# Design review: an 89-residue minibinder against a bacterial nitrogen fixation protein

Target, nitrogen fixation protein: MSKLCPSAQPGMDRAMVLGVVQQDGPSPVVQYLNEQLPATPEILALSAPLKPTEVFRLAATCAEHKCPHFDGADCRLATRVVKMLPTAVDSLPPCAIRKECRWHAQEGEAACRRCPEITTVSYDLSQQTRDVSGLPVMEDPVG

Starting binder: QPPRVRVYVVPLSRGRLLLVRVDDDFATVLVIENGRVIQRGRDSLRRPEVEFVFRFRDGKVAIVVVVRERGRRVLYVYSNGRLIFVRRV

This is the structural model for those sequences.
């Protein structure tokens, strides 16, 4: 049973736009869509010349064994998000993937309350078409 | 200088979205229906900014894009993705 990753890269299976990164405040915050929008080349091109993950929060099928964060049962990135980040939002945003989300299945609403402020690390997919490993760069919002 | 890109997503109706991109040189407007682009527009504007998004009672959506020229503001108003008027203020 495949789960979805809420912090994905554009080349991943079933890639979709989960939300749009808003940069009006002191740090980037995701504004979520209420439906699943396929991450087609034409839509992703709206981010140029920035990387797609600087403009869009993407979701996609969890890469599981091909992802360095997946330990065979759990996503370690989701664990770190909940342990290391303060709550970013008071109420849950609408989310088009929550019922299928790896992070929500594993950590519940605790992950969702931090998800809007997560920074997705971009990497070069041209060299490794099936490599979905990304090194998380977790900004520490400790105030 | 890093490029300036802002993208906005505005629901129009069930299964239809309005996607607006503004950058240093253009305002780009797409209407998407069920995941497919059905309408495209792009206007060459100097450093446009989305100022307001309005939803009218008939379901139409207006997006107000502002361009600043010589200390004045020029408003470009799009209705459901189509430019409908320009006003200098």
């Amino acid at each position: 049973m495949s789960k979805l990753c809420p912090s994905a890269q554009p080349g991943m299976d079933r890639a979709m736009v989960l939300g749009v990164v808003q940069q009006d405040g002191p740090s980037p915050v995701v504004q979520y869509l209420n439906e699943q929008l396929p991450a087609t080349p034409e839509i992703l091109a709206l981010s140029a010349p920035l990387k797609p993950t600087e403009v869009f929060r993407l979701a996609a099928t969890c890469a599981e064994h091909k992802c360095p964060h997946f330990d065979g049962a759990d996503c370690r990135l989701a664990t770190r998000v909940v342990k290391m980040l303060p709550t970013a939002v008071d109420s849950l945003p609408p989310c088009a993937i929550r019922k299928e989300c790896r992070w929500h299945a594993q950590e519940g609403e605790a992950a969702c309350r931090r998800c809007p402020e997560i920074t997705t690390v971009s990497y070069d997919l041209s060299q490794q078409t099936r490599d979905v490993s990304g090194l998380p760069v977790m900004e520490d919002p400790v105030g | 200088q890093p490029p300036r890109v802002r993208v906005y997503v505005v629901p129009l109706s069930r299964g239809r979205l309005l996607l607006v991109r503004v950058d240093d040189d253009f305002a780009t407007v797409l209407v998407i229906e069920n995941g497919r682009v059905i309408q495209r527009g792009r206007d060459s504007l100097r450093r446009p900014e989305v100022e307001f998004v309005f939803r009218f009672r008939d379901g139409k959506v207006a997006i107000v894009v502002v361009v600043r020229e010589r200390g004045r503001r020029v408003l470009y108003v799009y209705s459901n993705g189509r430019l409908i008027f320009v006003r200098r203020v």

Every structure and outcome below is computed: the effect of each replacement is inferred from how a structure prediction model rates the interface, and nothing has been measured.

1. The first design makes a single replacement, L to Q at position 30. It is predicted to be strongly deleterious, and the incumbent stays. L30 sits on the binder's third strand, where its side chain rests against target L46. With Q30 the model no longer places the binder with confidence, so there are no new contacts to read. A likely reason is that a polar amide is a poor partner for the greasy leucine it would face.

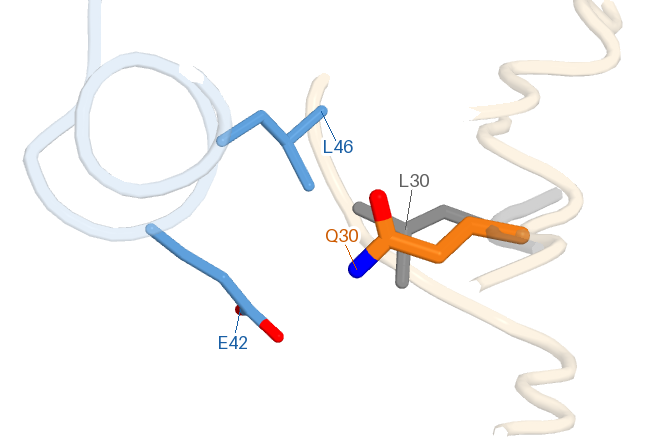
L30Q near target residues E42 and L46, with the old side chain gray, the new one orange and the target blue; the variant is laid onto the earlier design's pose. These views use one predicted model apiece and draw its polar contacts as dashes; the description keeps to bonds found in a majority of the models.

2. This design combines L to E at position 19, R to G at position 21 and R to E at position 40. It falls far behind in the prediction and is not carried forward. In the incumbent, L19 covers target L46, the R21 side chain hydrogen-bonds to the target backbone at L46 and A48, and R40 forms a salt bridge with target E42. None of this survives in a trustworthy pose. Reversing the charge at position 40 would set two acids against each other, which probably hurts, but the three replacements cannot be separated.

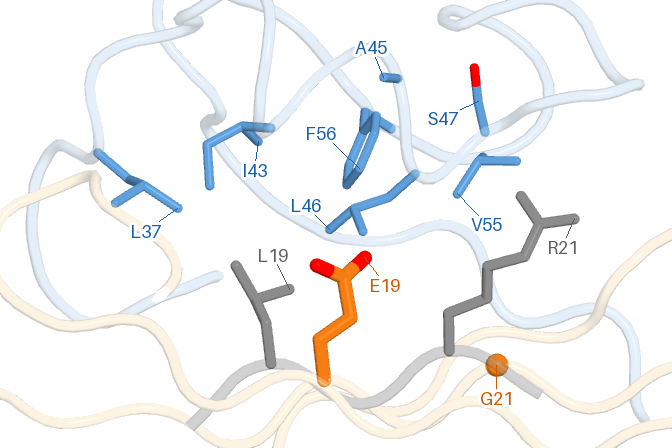
L19E and R21G near target residues L37, I43, A45, L46, S47, V55 and F56.

3. Here V becomes A at position 9, L becomes F at position 17 and I becomes V at position 84. The combination comes out ahead in the prediction and becomes the new incumbent. V9 had touched target V20 and L33; A9 gives up both, but its backbone now hydrogen-bonds to target Q31. F17 leaves target L37, keeps E35 and picks up L33, while binder I32 loses its own contact with L37. Position 84 has no steady target contact before or after. The larger aromatic ring may cover L33 in place of V9, though no variant isolates its share of the gain.

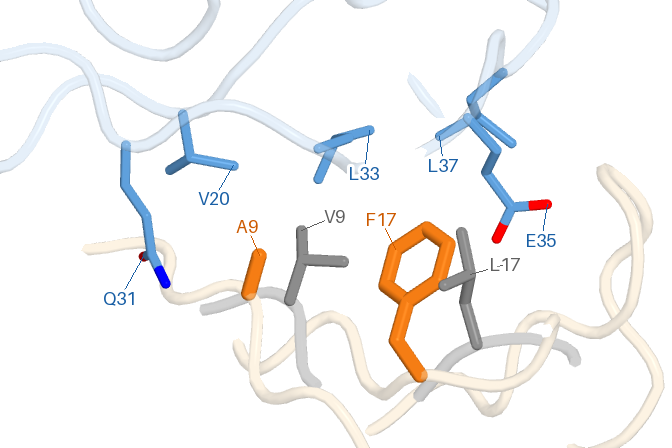
V9A and L17F near target residues V20, Q31, L33, E35 and L37.

4. Two loop positions change together: V to W at position 5 and N to Y at position 34. The pair is disfavored by the calculation, and the incumbent is kept. V5 had touched only target L50, whereas W5 reaches Q23, L50, E54 and V55. Around it, binder P3 loses target P49, R6 loses Q23 and V7 loses F56. R21 gains a hydrogen bond to the backbone of target S47, and T28 gains contact with L46. Position 34 lacks a steady target contact in either form. The bulky indole may crowd its neighbors out of place, so that more contacts at one position do not make a better interface.

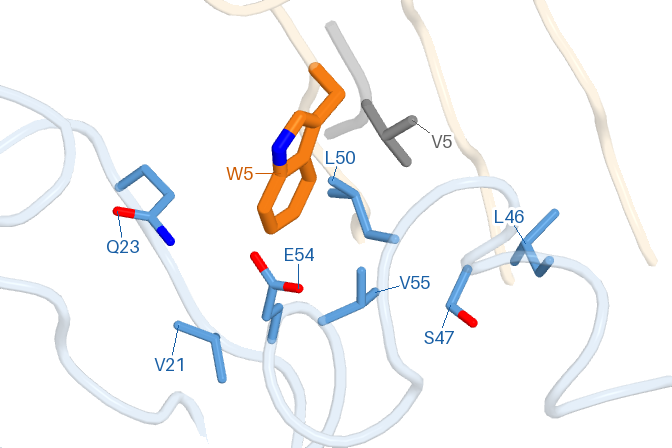
V5W near target residues V21, Q23, L46, S47, L50, E54 and V55.

5. A single replacement, G to S at position 35, is predicted to be neutral, so the incumbent remains. This loop residue only grazes target L37 and P38 as glycine. Serine extends the light contact to E35 and Q36 without forming a firm one. A small hydroxyl that finds no hydrogen bond would be expected to change little.

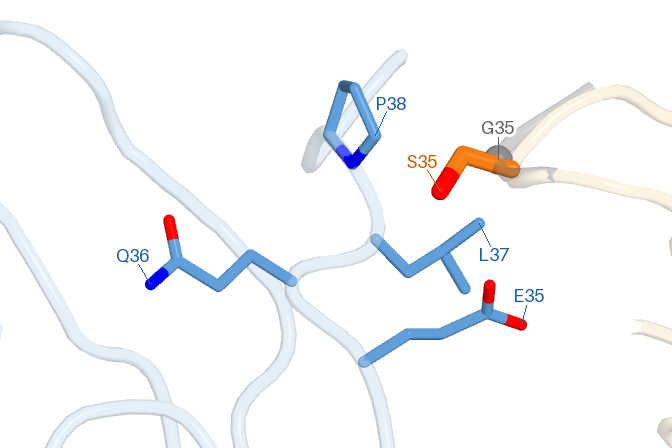
G35S near target residues E35, Q36, L37 and P38.

6. This design carries R to L at position 6, F to Y at position 17 and L to Q at position 19. It is predicted to be strongly deleterious and is dropped. In the incumbent, R6 lies along target Q23 and pairs with the acid D24, F17 covers L33 and E35, and L19 touches I43 and L46. The model gives no reliable placement for the variant. Losing a positive charge beside D24 and a greasy side chain beside L46 plausibly both cost something, but the trial does not divide the blame.

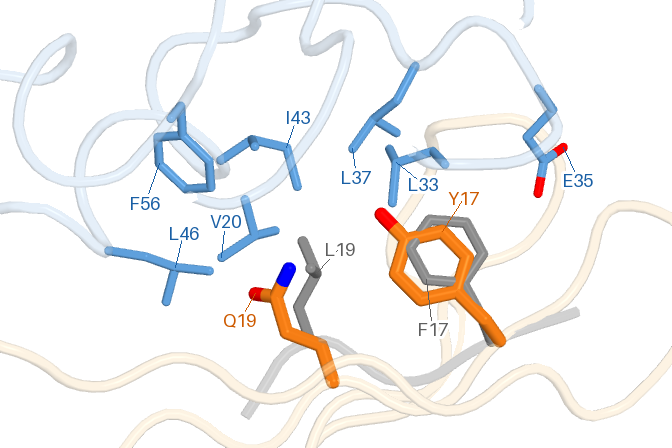
F17Y and L19Q near target residues V20, L33, E35, L37, I43, L46 and F56, with the variant laid onto the earlier design's pose.

7. One replacement, P to D at position 11, is favored by the calculation, and D11 is carried forward. P11, on the first strand, had no steady target contact. D11 hydrogen-bonds with target N34, and the backbone of binder G35 gains a hydrogen bond to target E35. Because this is the only edit, the predicted gain belongs to it. The likely reason is that a carboxylate can pair with an asparagine where a proline side chain cannot.

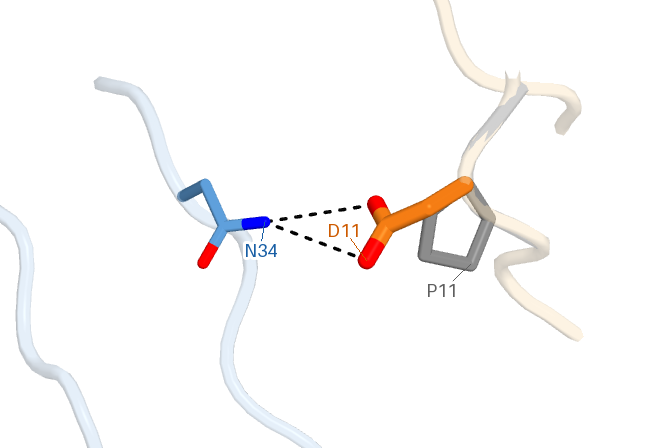
P11D near target residue N34.

8. G to S at position 35 is now tried on the D11 background. Again it makes no real difference in the prediction, and G35 stays. Serine settles against target P38 but gives up the backbone hydrogen bond to E35. D11 shifts to touch target L33 and N34 and hydrogen-bonds to the N34 backbone, while R6 loses its salt bridge with target D24 and A9 its backbone hydrogen bond to Q31. The gains and losses may simply offset each other.

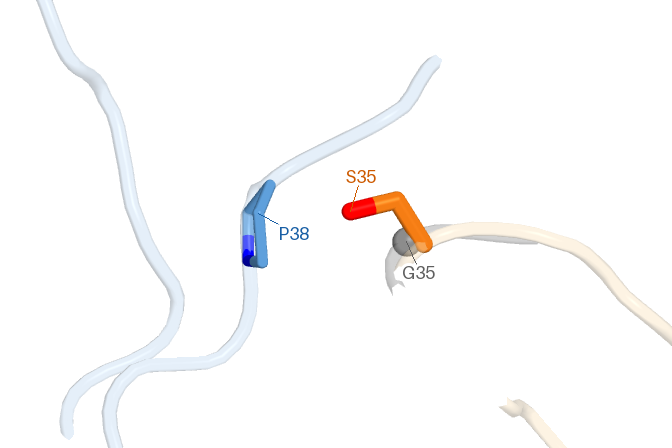
G35S near target residue P38, with the old binder laid onto the new pose.

9. V to I at position 65 is predicted to be neutral and is not adopted. The residue lies on the sixth strand and has no steady contact with the target in either form. Adding one methylene group away from the interface would be expected to matter little.

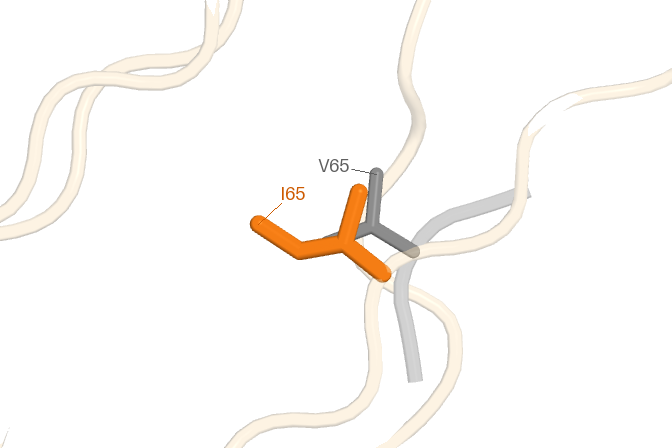
V65I, with no target residue close enough to be drawn.

10. F to M at position 17 is paired with L to A at position 30. The design comes out behind in the prediction, and the incumbent holds. M17 keeps the contacts F17 made with target L33 and E35. A30, by contrast, loses L30's contact with target L46. Elsewhere L19 loses target I43, the G35 backbone loses its hydrogen bond to E35, and D11 gains contact with N34. The short alanine probably leaves L46 less well covered, although the loss of the aromatic ring at position 17 may contribute too.

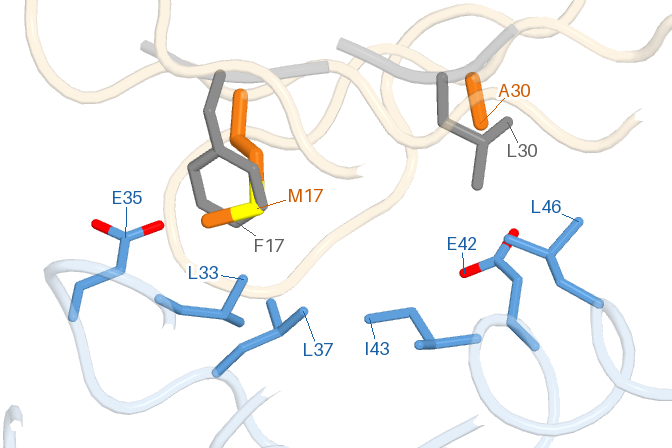
F17M and L30A near target residues L33, E35, L37, E42, I43 and L46.

11. Three replacements arrive together: L to A at position 19, R to N at position 21 and R to K at position 40. The calculation strongly disfavors them, and none is kept. A19 merely brushes target L46 and no longer reaches I43. The N21 side chain retains a hydrogen bond to the L46 backbone but loses the one at A48. K40 keeps the positive charge yet makes no steady contact with target E42. R6, A9 and G35 also lose their polar contacts with target D24, Q31 and E35, while Y8 gains Q22 and D11 gains N34. The shared theme may be reach, since the shorter side chains at positions 19 and 21 cover less of the target.

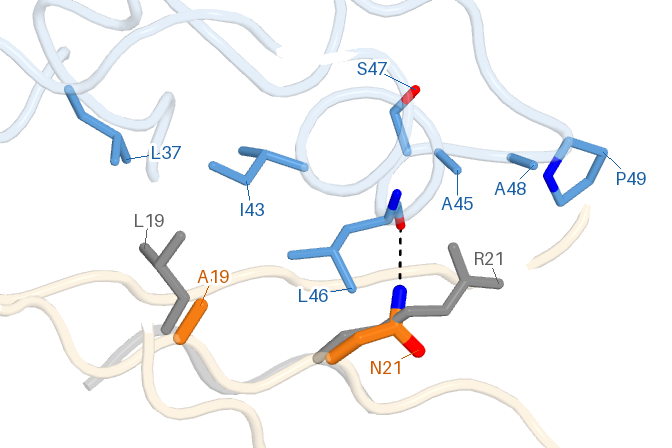
L19A and R21N near target residues L37, I43, A45, L46, S47, A48 and P49.

12. V to Q at position 7, I to V at position 32 and R to F at position 40 make up the next design. It ranks far behind in the prediction and is set aside. V7 had lain against target V20, V55 and F56, I32 had lightly touched E35, L37 and I43, and R40 had paired with E42. No dependable pose remains to show what replaces these contacts. A polar amide among V20, V55 and F56 is a plausible liability, as is the lost charge at position 40, but the effects are not separated.

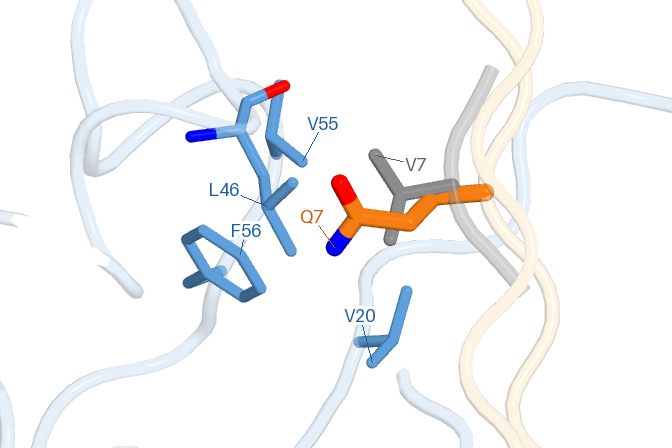
V7Q near target residues V20, L46, V55 and F56, with the variant laid onto the earlier design's pose.

13. L to A at position 18 is combined with G to S at position 35. The pair is predicted to be beneficial, and both replacements enter the incumbent. S35 keeps the backbone hydrogen bond to target E35 and adds side-chain hydrogen bonds to E35 and to the backbone of Q36. D11 loses its hydrogen bond with target N34. Position 18 has no steady target contact before or after. The serine hydroxyl may help now that it has partners, but serine alone was neutral twice, so the gain may depend on A18 or on the combination. The contacts do not explain what A18 does.

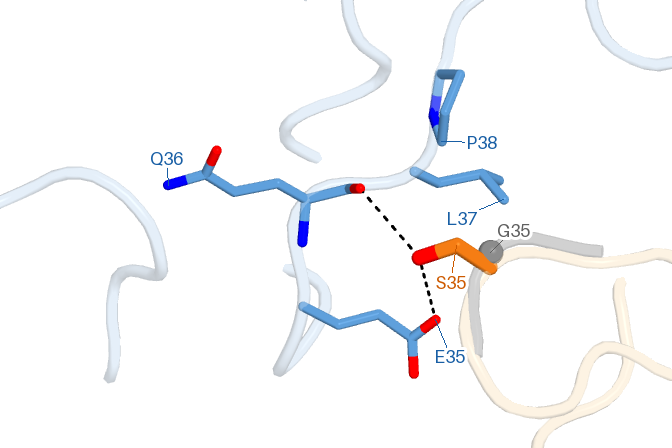
G35S near target residues E35, Q36, L37 and P38.

14. F to Y at position 17, now tested alone, is predicted to be neutral, and F17 stays. Y17 keeps the contacts with target L33 and E35 and adds a hydrogen bond to E35, while I32 regains contact with L37. The extra polar contact brings no predicted advantage, perhaps because the aromatic ring common to both residues does most of the work.

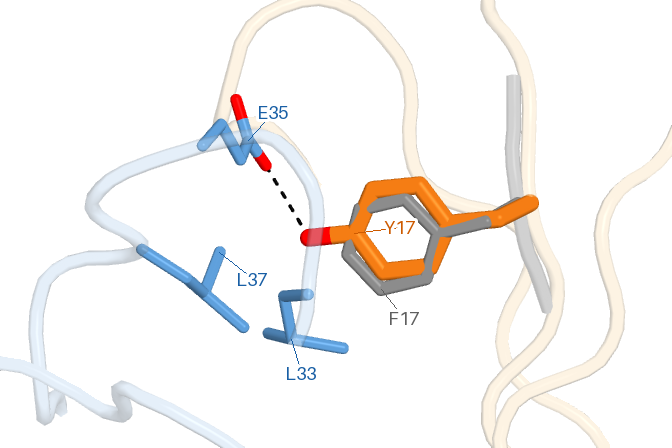
F17Y near target residues L33, E35 and L37.

15. This design replaces R with Y at position 21, I with T at position 32 and R with L at position 40. It is predicted to be severely deleterious, and the incumbent is unchanged. At stake are R21's side-chain hydrogen bonds to the backbone of target L46 and A48, I32's light touch on E35, L37 and I43, and R40's salt bridge with E42. The model finds no credible arrangement for the variant. Removing two positive charges from this face is a probable cost, though the share of each edit is unknown.

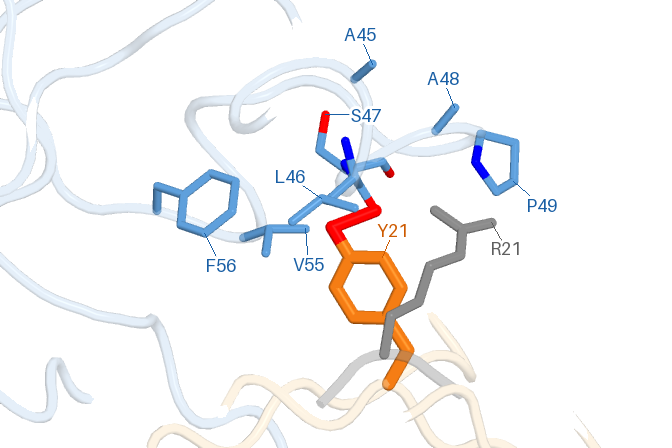
R21Y near target residues A45, L46, S47, A48, P49, V55 and F56.

16. P to D at position 48 comes out ahead in the prediction and is carried forward. This loop residue has no steady target contact as proline or as aspartate. The changes appear elsewhere: T28 now touches target L46, and L30 adds E42 and I43, while L19 gives up I43. The edit stands alone, so the predicted gain is its own, but the contacts do not show how a residue away from the target produces it.

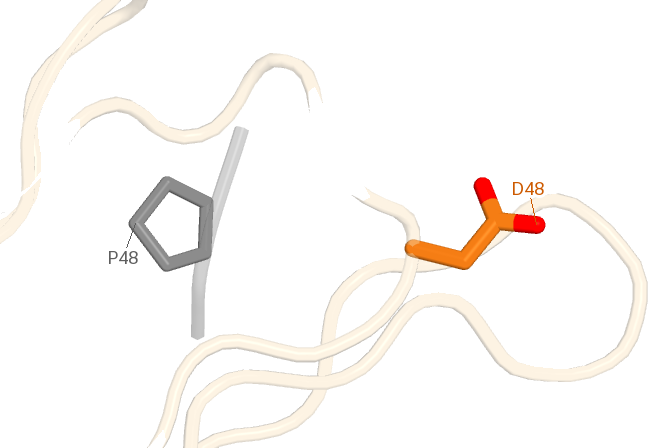
P48D, with the old binder laid onto the new pose and no target residue close enough to be drawn.

The overall best is this last design, which carries V9A, P11D, L17F, L18A, G35S, P48D and I84V and is predicted to be far better than the start.

Final binder: QPPRVRVYAVDLSRGRFALVRVDDDFATVLVIENSRVIQRGRDSLRRDEVEFVFRFRDGKVAIVVVVRERGRRVLYVYSNGRLVFVRRV

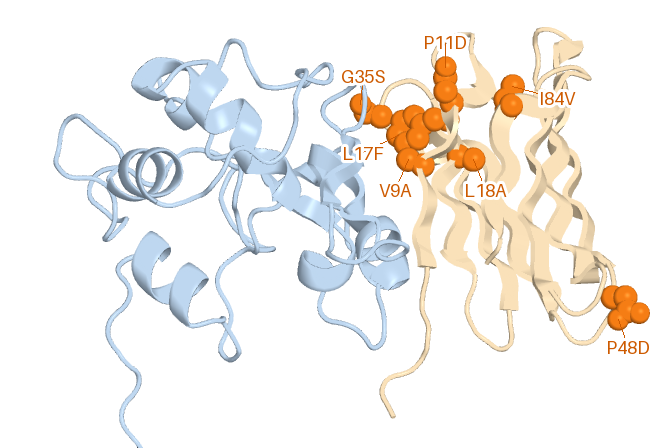
The whole final complex, with the target pale blue, the binder pale orange and the side chains that differ from the start shown as orange spheres.

What the predictions favor for this target is a greasy center framed by well-placed charge. Binder L19 and L30 cover target L46, and every design that made either one polar or cut it to alanine fell behind; only L30Q was tested alone. V7, against target V20, V55 and F56, also looks best left hydrophobic. Position 17 suits an aromatic residue over L33 and E35, with F and Y about equal. R21, bonded to the backbone of L46 and A48, and R40, paired with E42, appear to need arginine: every design that altered them did far worse, lysine at position 40 included, though always alongside other edits. Near target D24, positive charge is sensible, and the final model places R87 there. At the edges, D11 helped when introduced and S35 helped only together with A18. What to avoid is acid facing E42, polar amides over L46, and probably a bulky tryptophan at position 5.